# Fitting a nanobody to an SCP2 domain

How does a binder hold a surface where oily side chains sit beside charged groups and exposed backbone? It has to cover the oily parts without leaving polar atoms buried and unpaired. An SCP2 domain-containing protein from Chloroflexota poses that problem here for a nanobody. Every structure and outcome below is computed by a prediction model, and no binding has been measured.

The target sequence: MPVYQSAEQFYTVMKKVFEGVAQQPEHVDAFMHSNLVVRMNVTNPDAEILLDGRQPPLEVFFGPRPGRANIEIALSADLLHALWMGIESTRQAFFDGRIQTRGNLLKAMPLIEVFLAAERIYPSIARDHGLLDQS

The starting nanobody: QVQLQESGGGLVQAGGSLRLSCAASAADISGYVMGWYRQAPGKERAAAAAAFPDGGTWAADSVKGRFTISRDNAKNTVYLQMNSLKPEDTAVYYCAAIGLSSDPERYWGQGTQVTVSS

Here is the predicted structure of the unmutated complex.
Amino acid sequence: MPVYQSAEQFYTVMKKVFEGVAQQPEHVDAFMHSNLVVRMNVTNPDAEILLDGRQPPLEVFFGPRPGRANIEIALSADLLHALWMGIESTRQAFFDGRIQTRGNLLKAMPLIEVFLAAERIYPSIARDHGLLDQS
Amino acid sequence: QVQLQESGGGLVQAGGSLRLSCAASAADISGYVMGWYRQAPGKERAAAAAAFPDGGTWAADSVKGRFTISRDNAKNTVYLQMNSLKPEDTAVYYCAAIGLSSDPERYWGQGTQVTVSS
């Protein structure tokens, strides 16, 4: 059974996550000066998130958005949940193909810090939105 | 375009060990995630272990503690040390490489058979 029942629910949770990430300046500062523009293409439900790392403050856009991104990442919402709950390994999901990417990942260290910041706070946000005990 | 050649497969008794090698050519593996998949009879290929350019590794729960992946960039080779082998480890083992540049293609070796007798 999908963790998220709708894109609206997914965006509601993701907005809370990235609001919390923005409150962790030691983990987002490098990204905001990285010149990276990152698009997350999510499935089940279909959703898009764009992270703009070209200048402070951290800007995050929710929903379909035209334009170029330096890095594109594709994964299911169920996988994103499992990764940020610590149930699944990011290295495994990348190697086995469940995370697909475009762009130069050798330059993506600042993005990793943003995702680690998200992972630290996601379990409590998921609990608050009734998403625990998902698979 | 990286080319991969596996070696070191064979028949081994349960509890035994094998070391697989994957020699790479036509590209430098230093910018690649290198790893091993395996395909047991009648099953889909499944990821078994991977070594990342930053030195991090991953191994599937079914082989964790028994299989160790390593890489030698100077020899352009990745290794899989397989210890405490079980009949369930019987499979064709494929070396795999994934570039981290803007070419997101996955490259495969020809495969090497590992058979673990009970």
């Amino acid at each position: 059974m999908p963790v998220y029942q709708s894109a609206e629910q997914f965006y509601t949770v993701m907005k809370k996550v990235f609001e919390g990430v923005a409150q962790q300046p030691e983990h987002v500062d490098a990204f905001m000066h990285s010149n990276l523009v990152v698009r997350m293409n999510v499935t089940n439900p279909d959703a898009e998130i764009l992270l703009d790392g070209r200048q402070p403050p951290l800007e995050v856009f929710f929903g379909p958005r035209p334009g170029r991104a330096n890095i594109e990442i594709a994964l299911s919402a169920d996988l994103l949940h499992a990764l940020w709950m610590g149930i699944e390994s990011t290295r495994q999901a990348f190697f086995d193909g469940r995370i697909q990417t475009r762009g130069n990942l050798l330059k993506a260290m600042p993005l990793i810090e943003v995702f680690l910041a998200a992972e630290r706070i996601y379990p409590s946000i998921a609990r608050d939105h009734g998403l625990l005990d998902q698979s | 375009q990286v080319q991969l050649q596996e070696s070191g497969g064979g028949l081994v008794q349960a509890g035994g060990s094998l070391r697989l090698s994957c020699a790479a050519s036509a590209a430098d593996i230093s910018g690649y995630v290198m790893g091993w998949y395996r395909q047991a009879p009648g099953k889909e290929r499944a990821a078994a272990a991977a070594a990342f350019p930053d030195g991090g590794t991953w191994a599937a729960d079914s082989v964790k503690g028994r299989f160790t992946i390593s890489r030698d960039n100077a020899k352009n080779t990745v290794y899989l040390q397989m210890n405490s082998l079980k009949p369930e480890d019987t499979a064709v083992y494929y070396c795999a490489a994934i570039g981290l540049s803007s070419d997101p293609e996955r490259y495969w070796g020809q495969g090497t058979q590992v058979t673990v007798s009970s």

Numbering runs sequentially along each chain and follows no antibody scheme. CDR1, CDR2 and CDR3 are the nanobody's variable loops, and all mutations are in the nanobody.

In the starting model, the nanobody's Val33, Tyr37, Ala47, Ala50, Trp58, Ala96 and Ile98 surround the target's helical Phe95. CDR2 meets the target's Arg91 and Phe94, while CDR3 reaches its loop residues Leu105 and Leu106. Each round is compared with the reference, the best design so far.

## Around the target's two phenylalanines

What does G56W/W58Y/L100Y do to the starting design? It brings a large predicted loss. In the reference, CDR2's Gly56 grazes the target's Arg91, Trp58 rests on its Gln92 and Phe95, and CDR3's Leu100 lies against its Phe94, Leu105 and Leu106. The variant has no reliable pose. Added bulk may be the trouble, but no single mutation can be blamed.

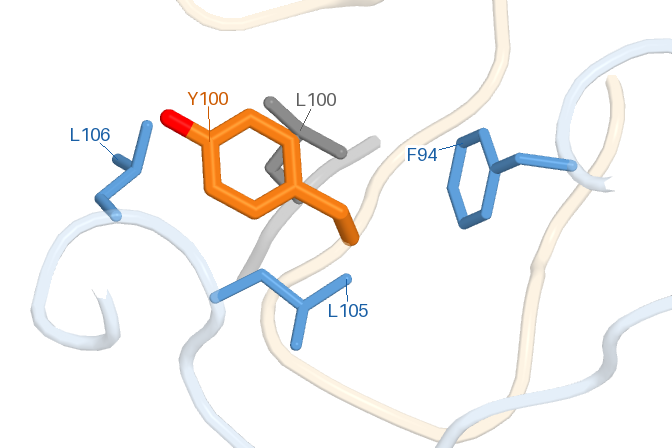
L100Y laid onto the reference pose near target Phe94, Leu105 and Leu106, with the old side chain gray, the new one orange and target residues blue. Each close-up shows one of several predicted models, with close polar atoms joined by dashes; the description keeps to bonds found in a majority of the models.

How does F52Y/G56L/A96V fare? Predicted binding is much weaker. CDR2's Phe52 normally leans on the target's Arg91 and Phe94, and CDR3's Ala96 on its Phe95. All three replacements are larger, so crowding is a plausible reason that the model finds no convincing placement.

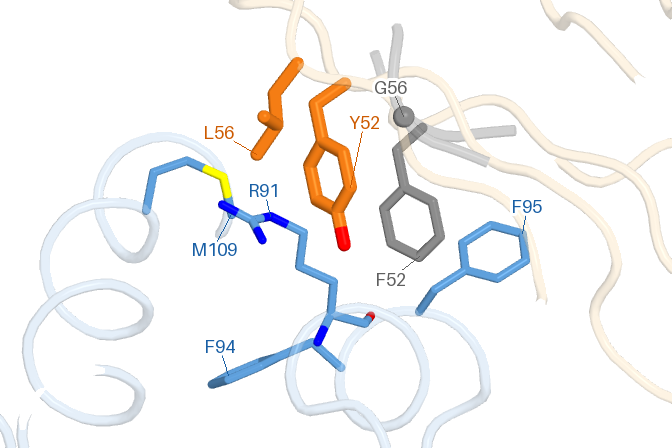
F52Y/G56L near target Arg91, Phe94, Phe95 and Met109.

And V33L/G35M/S102Q? This variant comes out far behind in the prediction, and it docks differently. In CDR1, position 33 trades the target's Phe94 and Phe95 for its Pro123, while Met35 only brushes its Met85 and Pro123. CDR3's position 102 loses a faint contact with target Gly103. The longer CDR1 side chains may take up room that Phe95 needs.

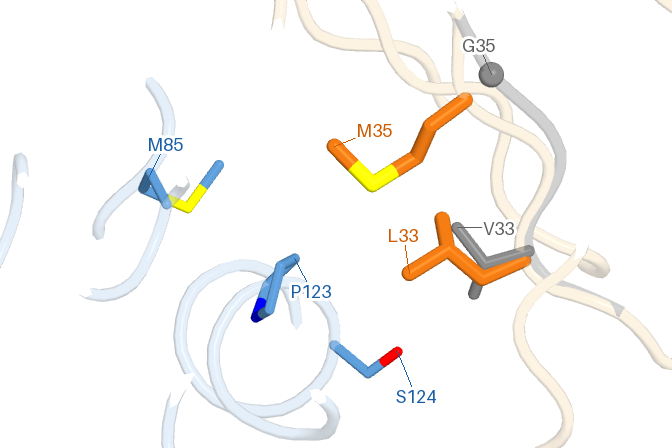
V33L/G35M near target Met85, Pro123 and Ser124, with the old binder laid onto the new pose.

What follows from W58F/D103E? A predicted gain, which makes this the new reference. CDR2's Phe58 covers the target's Gln92 and Phe95 as tryptophan did, so the smaller ring appears sufficient. CDR3's position 103 has no steady contact before or after. The nanobody's Arg106 adds a hydrogen bond to the backbone of target Phe94, alongside its bond to Phe95, though which mutation brings this about is unclear.

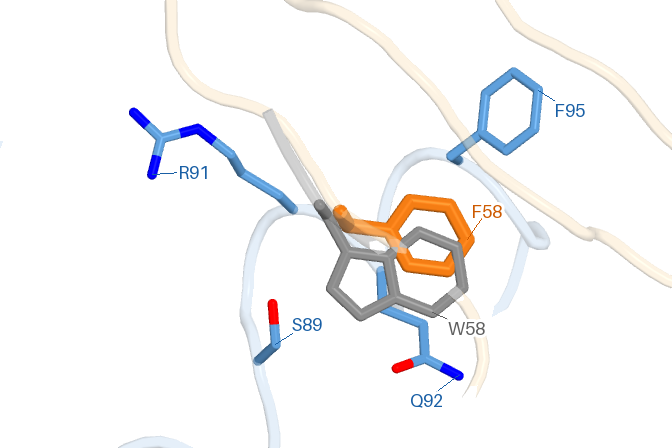
W58F near target Ser89, Arg91, Gln92 and Phe95.

## CDR2, CDR3 and the target's helix

Where does F52H/D54S/S102D land? Far behind in the prediction, with no dependable pose. In CDR2, histidine puts a more polar ring where Phe52 meets the target's Arg91 and Phe94, and serine cannot replace Asp54's salt bridge to that arginine. Either could matter, as could the new charge at CDR3's position 102, close to target Gly103 and Asn104.

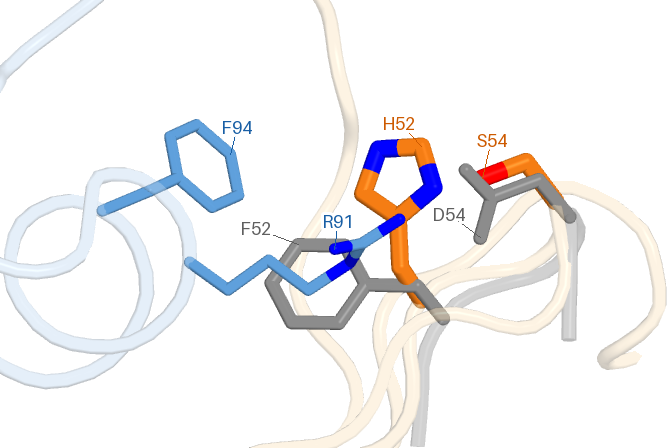
F52H/D54S laid onto the reference pose near target Arg91 and Phe94.

What about I98F/S101Q/R106V, all in CDR3? The predicted loss is large, and the docking becomes uncertain. Phenylalanine may be too big where Ile98 meets the target's Phe94 and Phe95, and valine cannot make Arg106's side-chain hydrogen bonds to their backbone. Ser101 has only glancing contacts to lose.

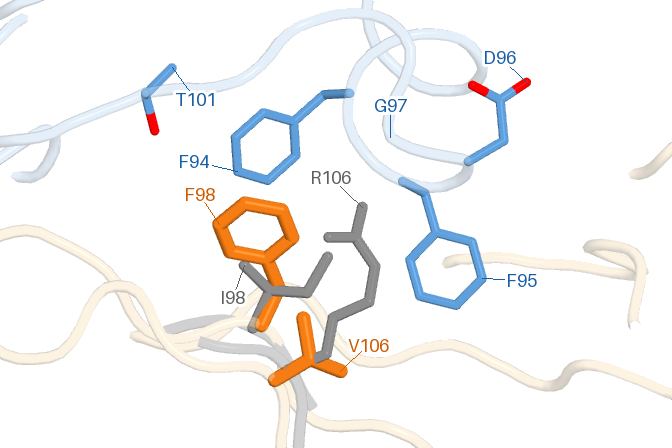
I98F/R106V laid onto the reference pose near target Phe94, Phe95, Asp96, Gly97 and Thr101.

How does the model respond to D54E/L100R/R106Y? It predicts much weaker binding and settles on no pose. Glutamate keeps the charge that CDR2 offers the target's Arg91, but lengthens its reach. In CDR3, arginine brings a charge to Leu100's oily site, and tyrosine is unlikely to reproduce Arg106's two backbone contacts. Those two changes look harsher, although this round cannot separate the three.

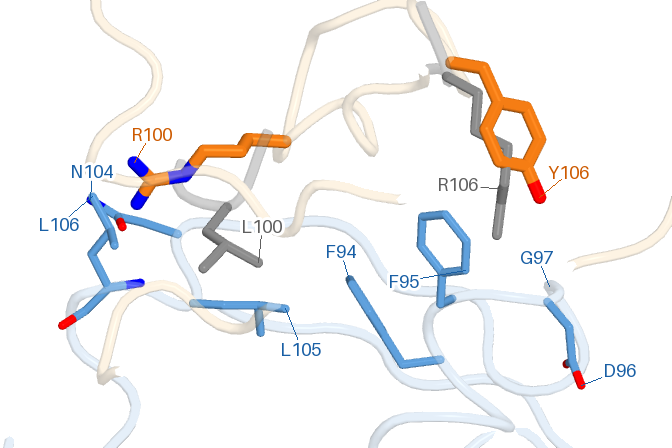
R106Y/L100R laid onto the reference pose near target Phe94, Phe95, Leu105 and Leu106.

What happens with V33F/A50W/P104H? Another large predicted loss follows, without a trustworthy pose. CDR1's Val33 and CDR2's Ala50 both touch the target's Phe95, and big rings there would probably fill the space it occupies. CDR3's Pro104 only skims target Thr101, so the histidine's part is hard to judge.

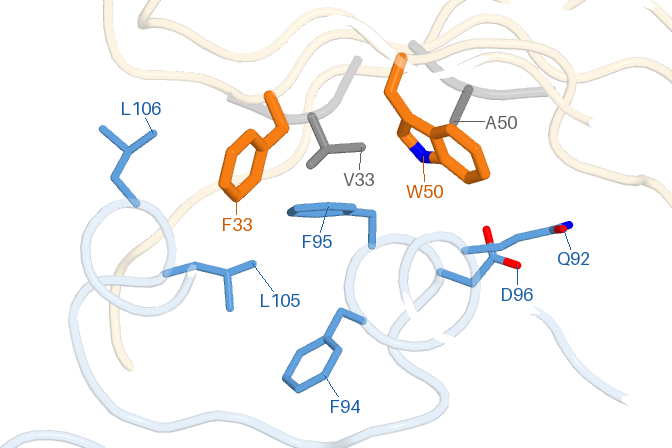
V33F/A50W near target Gln92, Phe94, Phe95 and Leu106.

## Along the target's strand and loop

Does G31D/I98V/S101E shift the balance? The prediction is essentially unchanged, and the reference stays. CDR3's Val98 keeps isoleucine's contacts with the target's Phe94 and Phe95. CDR1's Asp31 and CDR3's Glu101 now press against target Leu106, which their predecessors only grazed. More contact brings no evident benefit here, perhaps because carboxylates gain little beside a leucine.

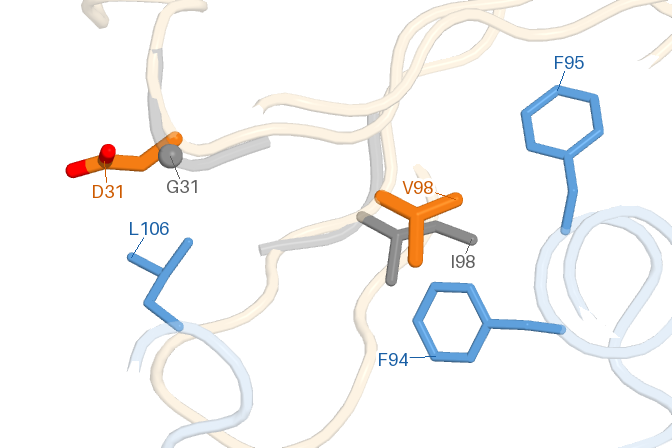
I98V/G31D near target Phe94, Phe95 and Leu106.

What comes of D54E/L100F/R106G? Predicted binding is far weaker, with no credible pose. CDR2's partner for target Arg91 is lengthened again, and glycine removes the CDR3 side chain that bonds to the target's helix backbone. Phenylalanine keeps position 100 hydrophobic, but a flat ring may not fit as leucine does among the target's Phe94, Leu105 and Leu106.

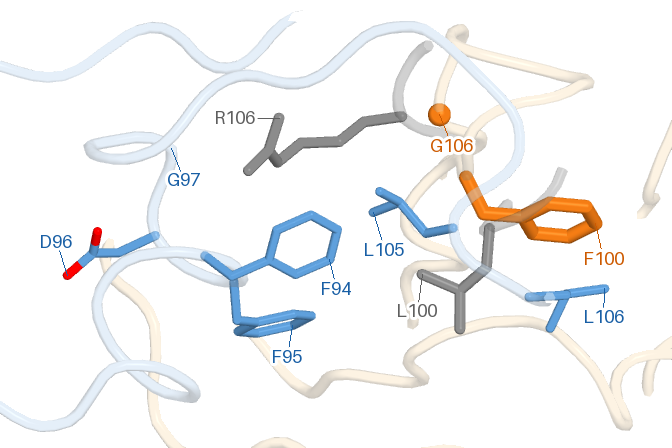
L100F/R106G laid onto the reference pose near target Phe94, Phe95, Leu105 and Leu106.

How does M34I/S101E/P104Q compare? It comes out ahead in the prediction and becomes the reference. Where CDR3's proline scarcely reached target Thr101, Gln104 hydrogen-bonds to that residue's backbone and lies against the target's Phe94 and Gln100. Glu101 again rests on target Leu106, and CDR1's position 34 stays marginal to target Phe95. Glutamine can donate hydrogen bonds and proline cannot, which makes it a plausible, unproven source of the gain.

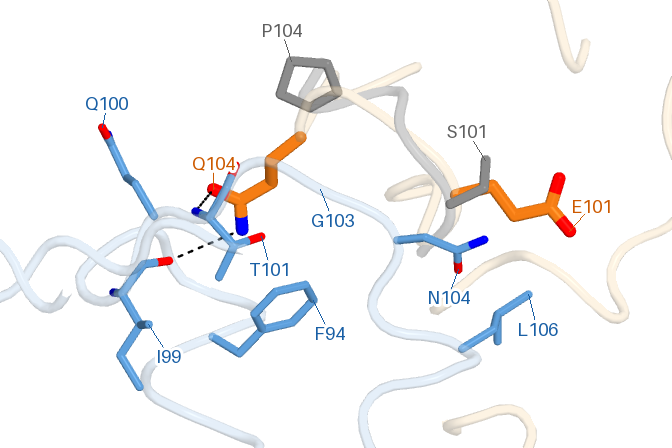
P104Q/S101E near target Phe94, Gln100, Thr101 and Leu106.

What is the effect of I98V/G99T/S102G in CDR3? Predicted binding is stronger, and all three mutations pass into the reference. Val98 still meets the target's Phe94 and Phe95, and Thr99 lightly touches Phe94, where glycine made no steady contact. Gly102 turns a faint contact with target Gly103 into a backbone-to-backbone hydrogen bond. The nanobody's Gln104 gives up packing on Phe94 but gains a similar bond with target Thr101. Together, the mutations may let the two backbones align better.

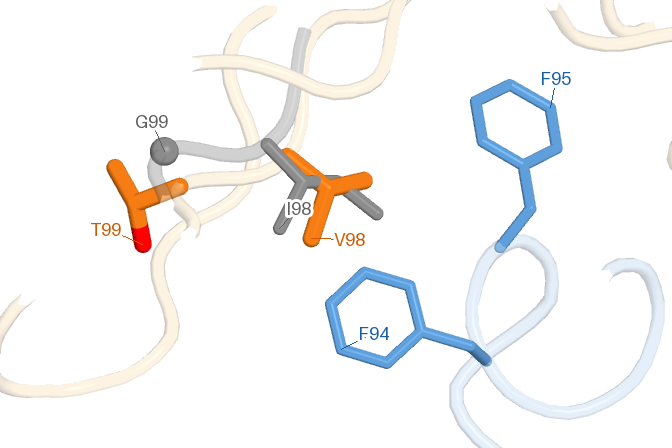
I98V/G99T near target Phe94 and Phe95.

Does P53D/E101K make a difference? The prediction stays about level, so the reference is kept. CDR2's position 53 remains at the fringe of target Leu106. CDR3's Lys101 lies against the target's Asn104 and Leu106, just as glutamate does. That tolerance of opposite charges suggests that the contact depends on the side chain's hydrocarbon stem more than its tip.

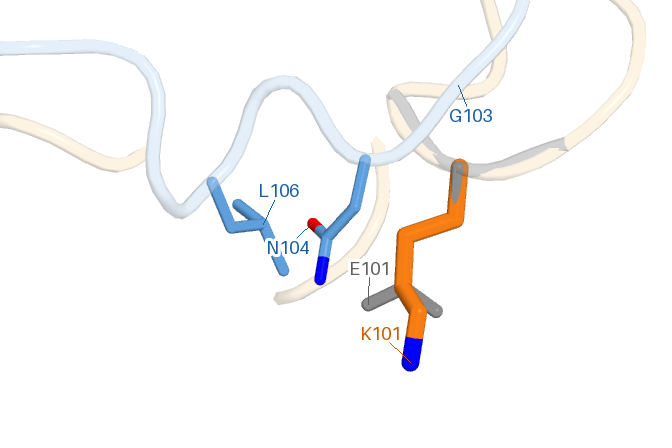
E101K near target Gly103, Asn104 and Leu106.

What does the model make of G31N/F58K/Q104S? The variant falls far behind in the prediction and cannot be placed reliably. Lysine replaces the CDR2 ring that covers the target's Arg91, Gln92 and Phe95, putting like charges close together. Serine is probably too short to repeat the bonds from CDR3's Gln104 to target Gln100 and the backbone of target Ile99. CDR1's Gly31 has little contact to lose.

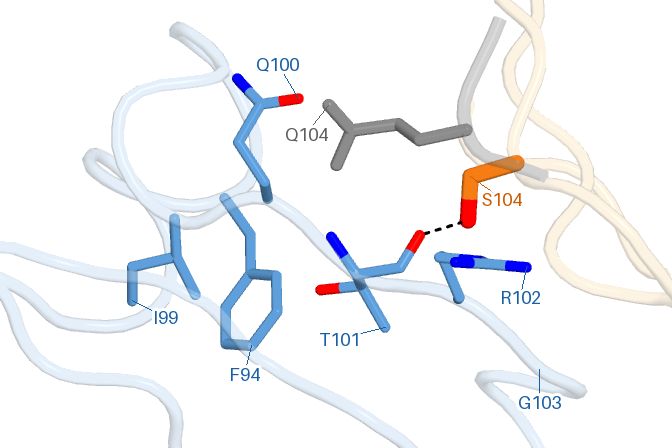
Q104S near target Phe94, Ile99, Gln100 and Thr101.

## The hydrophobic patch and its charged rim

How does G35K/T57R/L100I turn out? The result is a large predicted loss and no firm pose. CDR1's Lys35 would put a long, charged side chain near the target's Phe95, and CDR2's Arg57 would add positive charge near its Arg91. Isoleucine changes the branching of CDR3's Leu100 beside target Leu105, but in this company its own effect is unknown.

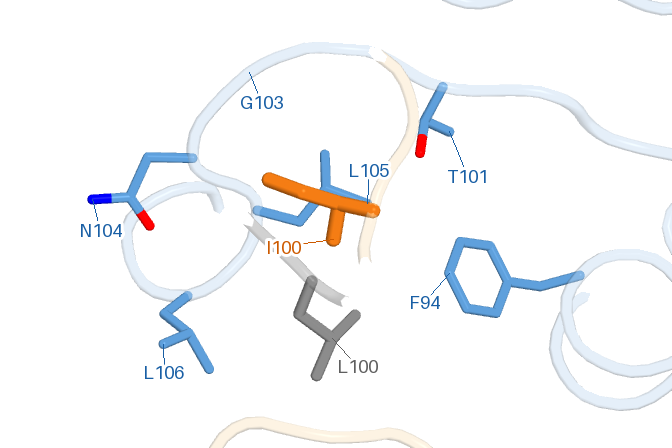
L100I laid onto the reference pose near target Phe94, Leu105 and Leu106.

And D54L/A96P? Predicted binding is much weaker, and the pose is unresolved. Leucine removes CDR2's salt bridge to the target's Arg91. Proline may distort the backbone at the base of CDR3, where Ala96 touches target Phe95. Either could explain the outcome.

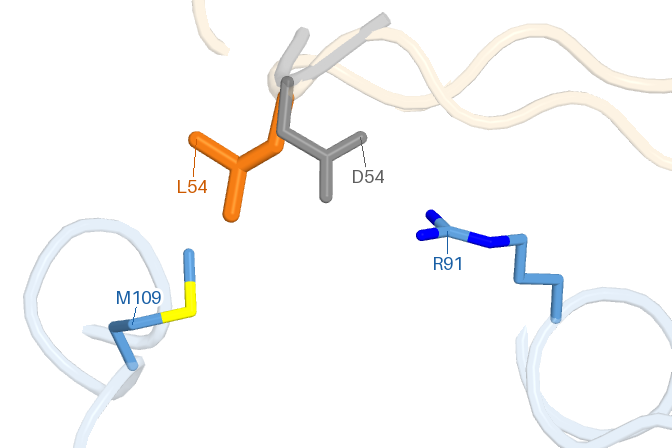
D54L laid onto the reference pose near target Arg91 and Met109.

What results from F52L/A96D/L100S? It comes out well behind in the prediction, a large loss with no secure docking. CDR2 loses its ring against the target's Arg91 and Phe94. In CDR3, aspartate puts a charge beside target Phe95, and serine would leave much of the target's Leu105 and Leu106 uncovered. All three plausibly weaken the hydrophobic fit.

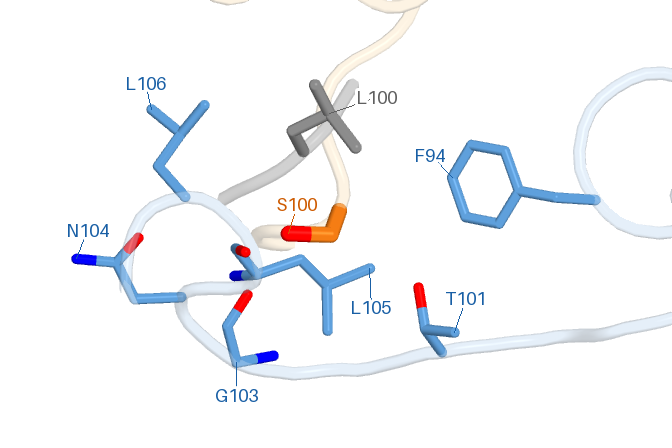
L100S laid onto the reference pose near target Phe94, Leu105 and Leu106.

## What this surface asks of a binder

The best design carries M34I/W58F/I98V/G99T/S101E/S102G/D103E/P104Q. It comes out far ahead of the start in the prediction, with a confidently modelled interface.

Its sequence: QVQLQESGGGLVQAGGSLRLSCAASAADISGYVIGWYRQAPGKERAAAAAAFPDGGTFAADSVKGRFTISRDNAKNTVYLQMNSLKPEDTAVYYCAAVTLEGEQERYWGQGTQVTVSS

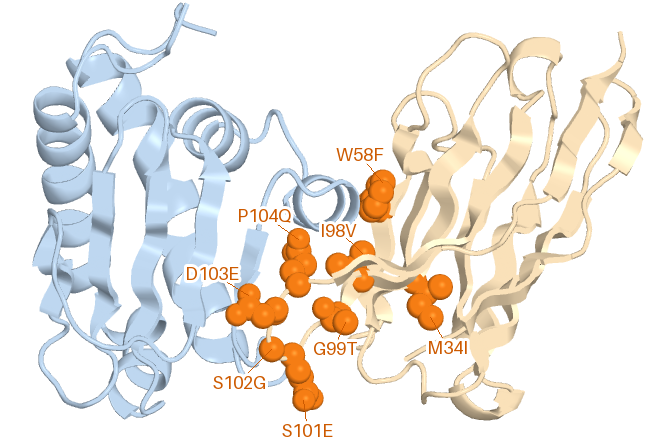
The whole final complex, with the target pale blue, the binder pale orange and side chains that differ from the start as orange spheres.

The predictions favor a close-fitting hydrophobic pocket for the target's Phe94 and Phe95. The nanobody builds it from compact Val33, Ala47, Ala50, Ala96 and Val98, with rings at 37, 52 and 58. Its Leu100 extends that cover to the target's Leu105 and Leu106.

Around the pocket, they favor well-placed polar partners: the nanobody's Asp54 for target Arg91, and its Tyr37 and Arg106 for the helix backbone. Its Gly102 and Gln104 pair with the backbone of target Gly103 and Thr101, and the glutamine also reaches target Ile99 and Gln100. The binder's position 101 accepts a long side chain of either charge.

The predictions argue against adding bulk or charge inside the pocket, and against replacing the binder's Phe52, Asp54, Leu100 or Arg106. Because those mutations always come in combination, these cautions are inferences about the site and leave each substitution's own effect open.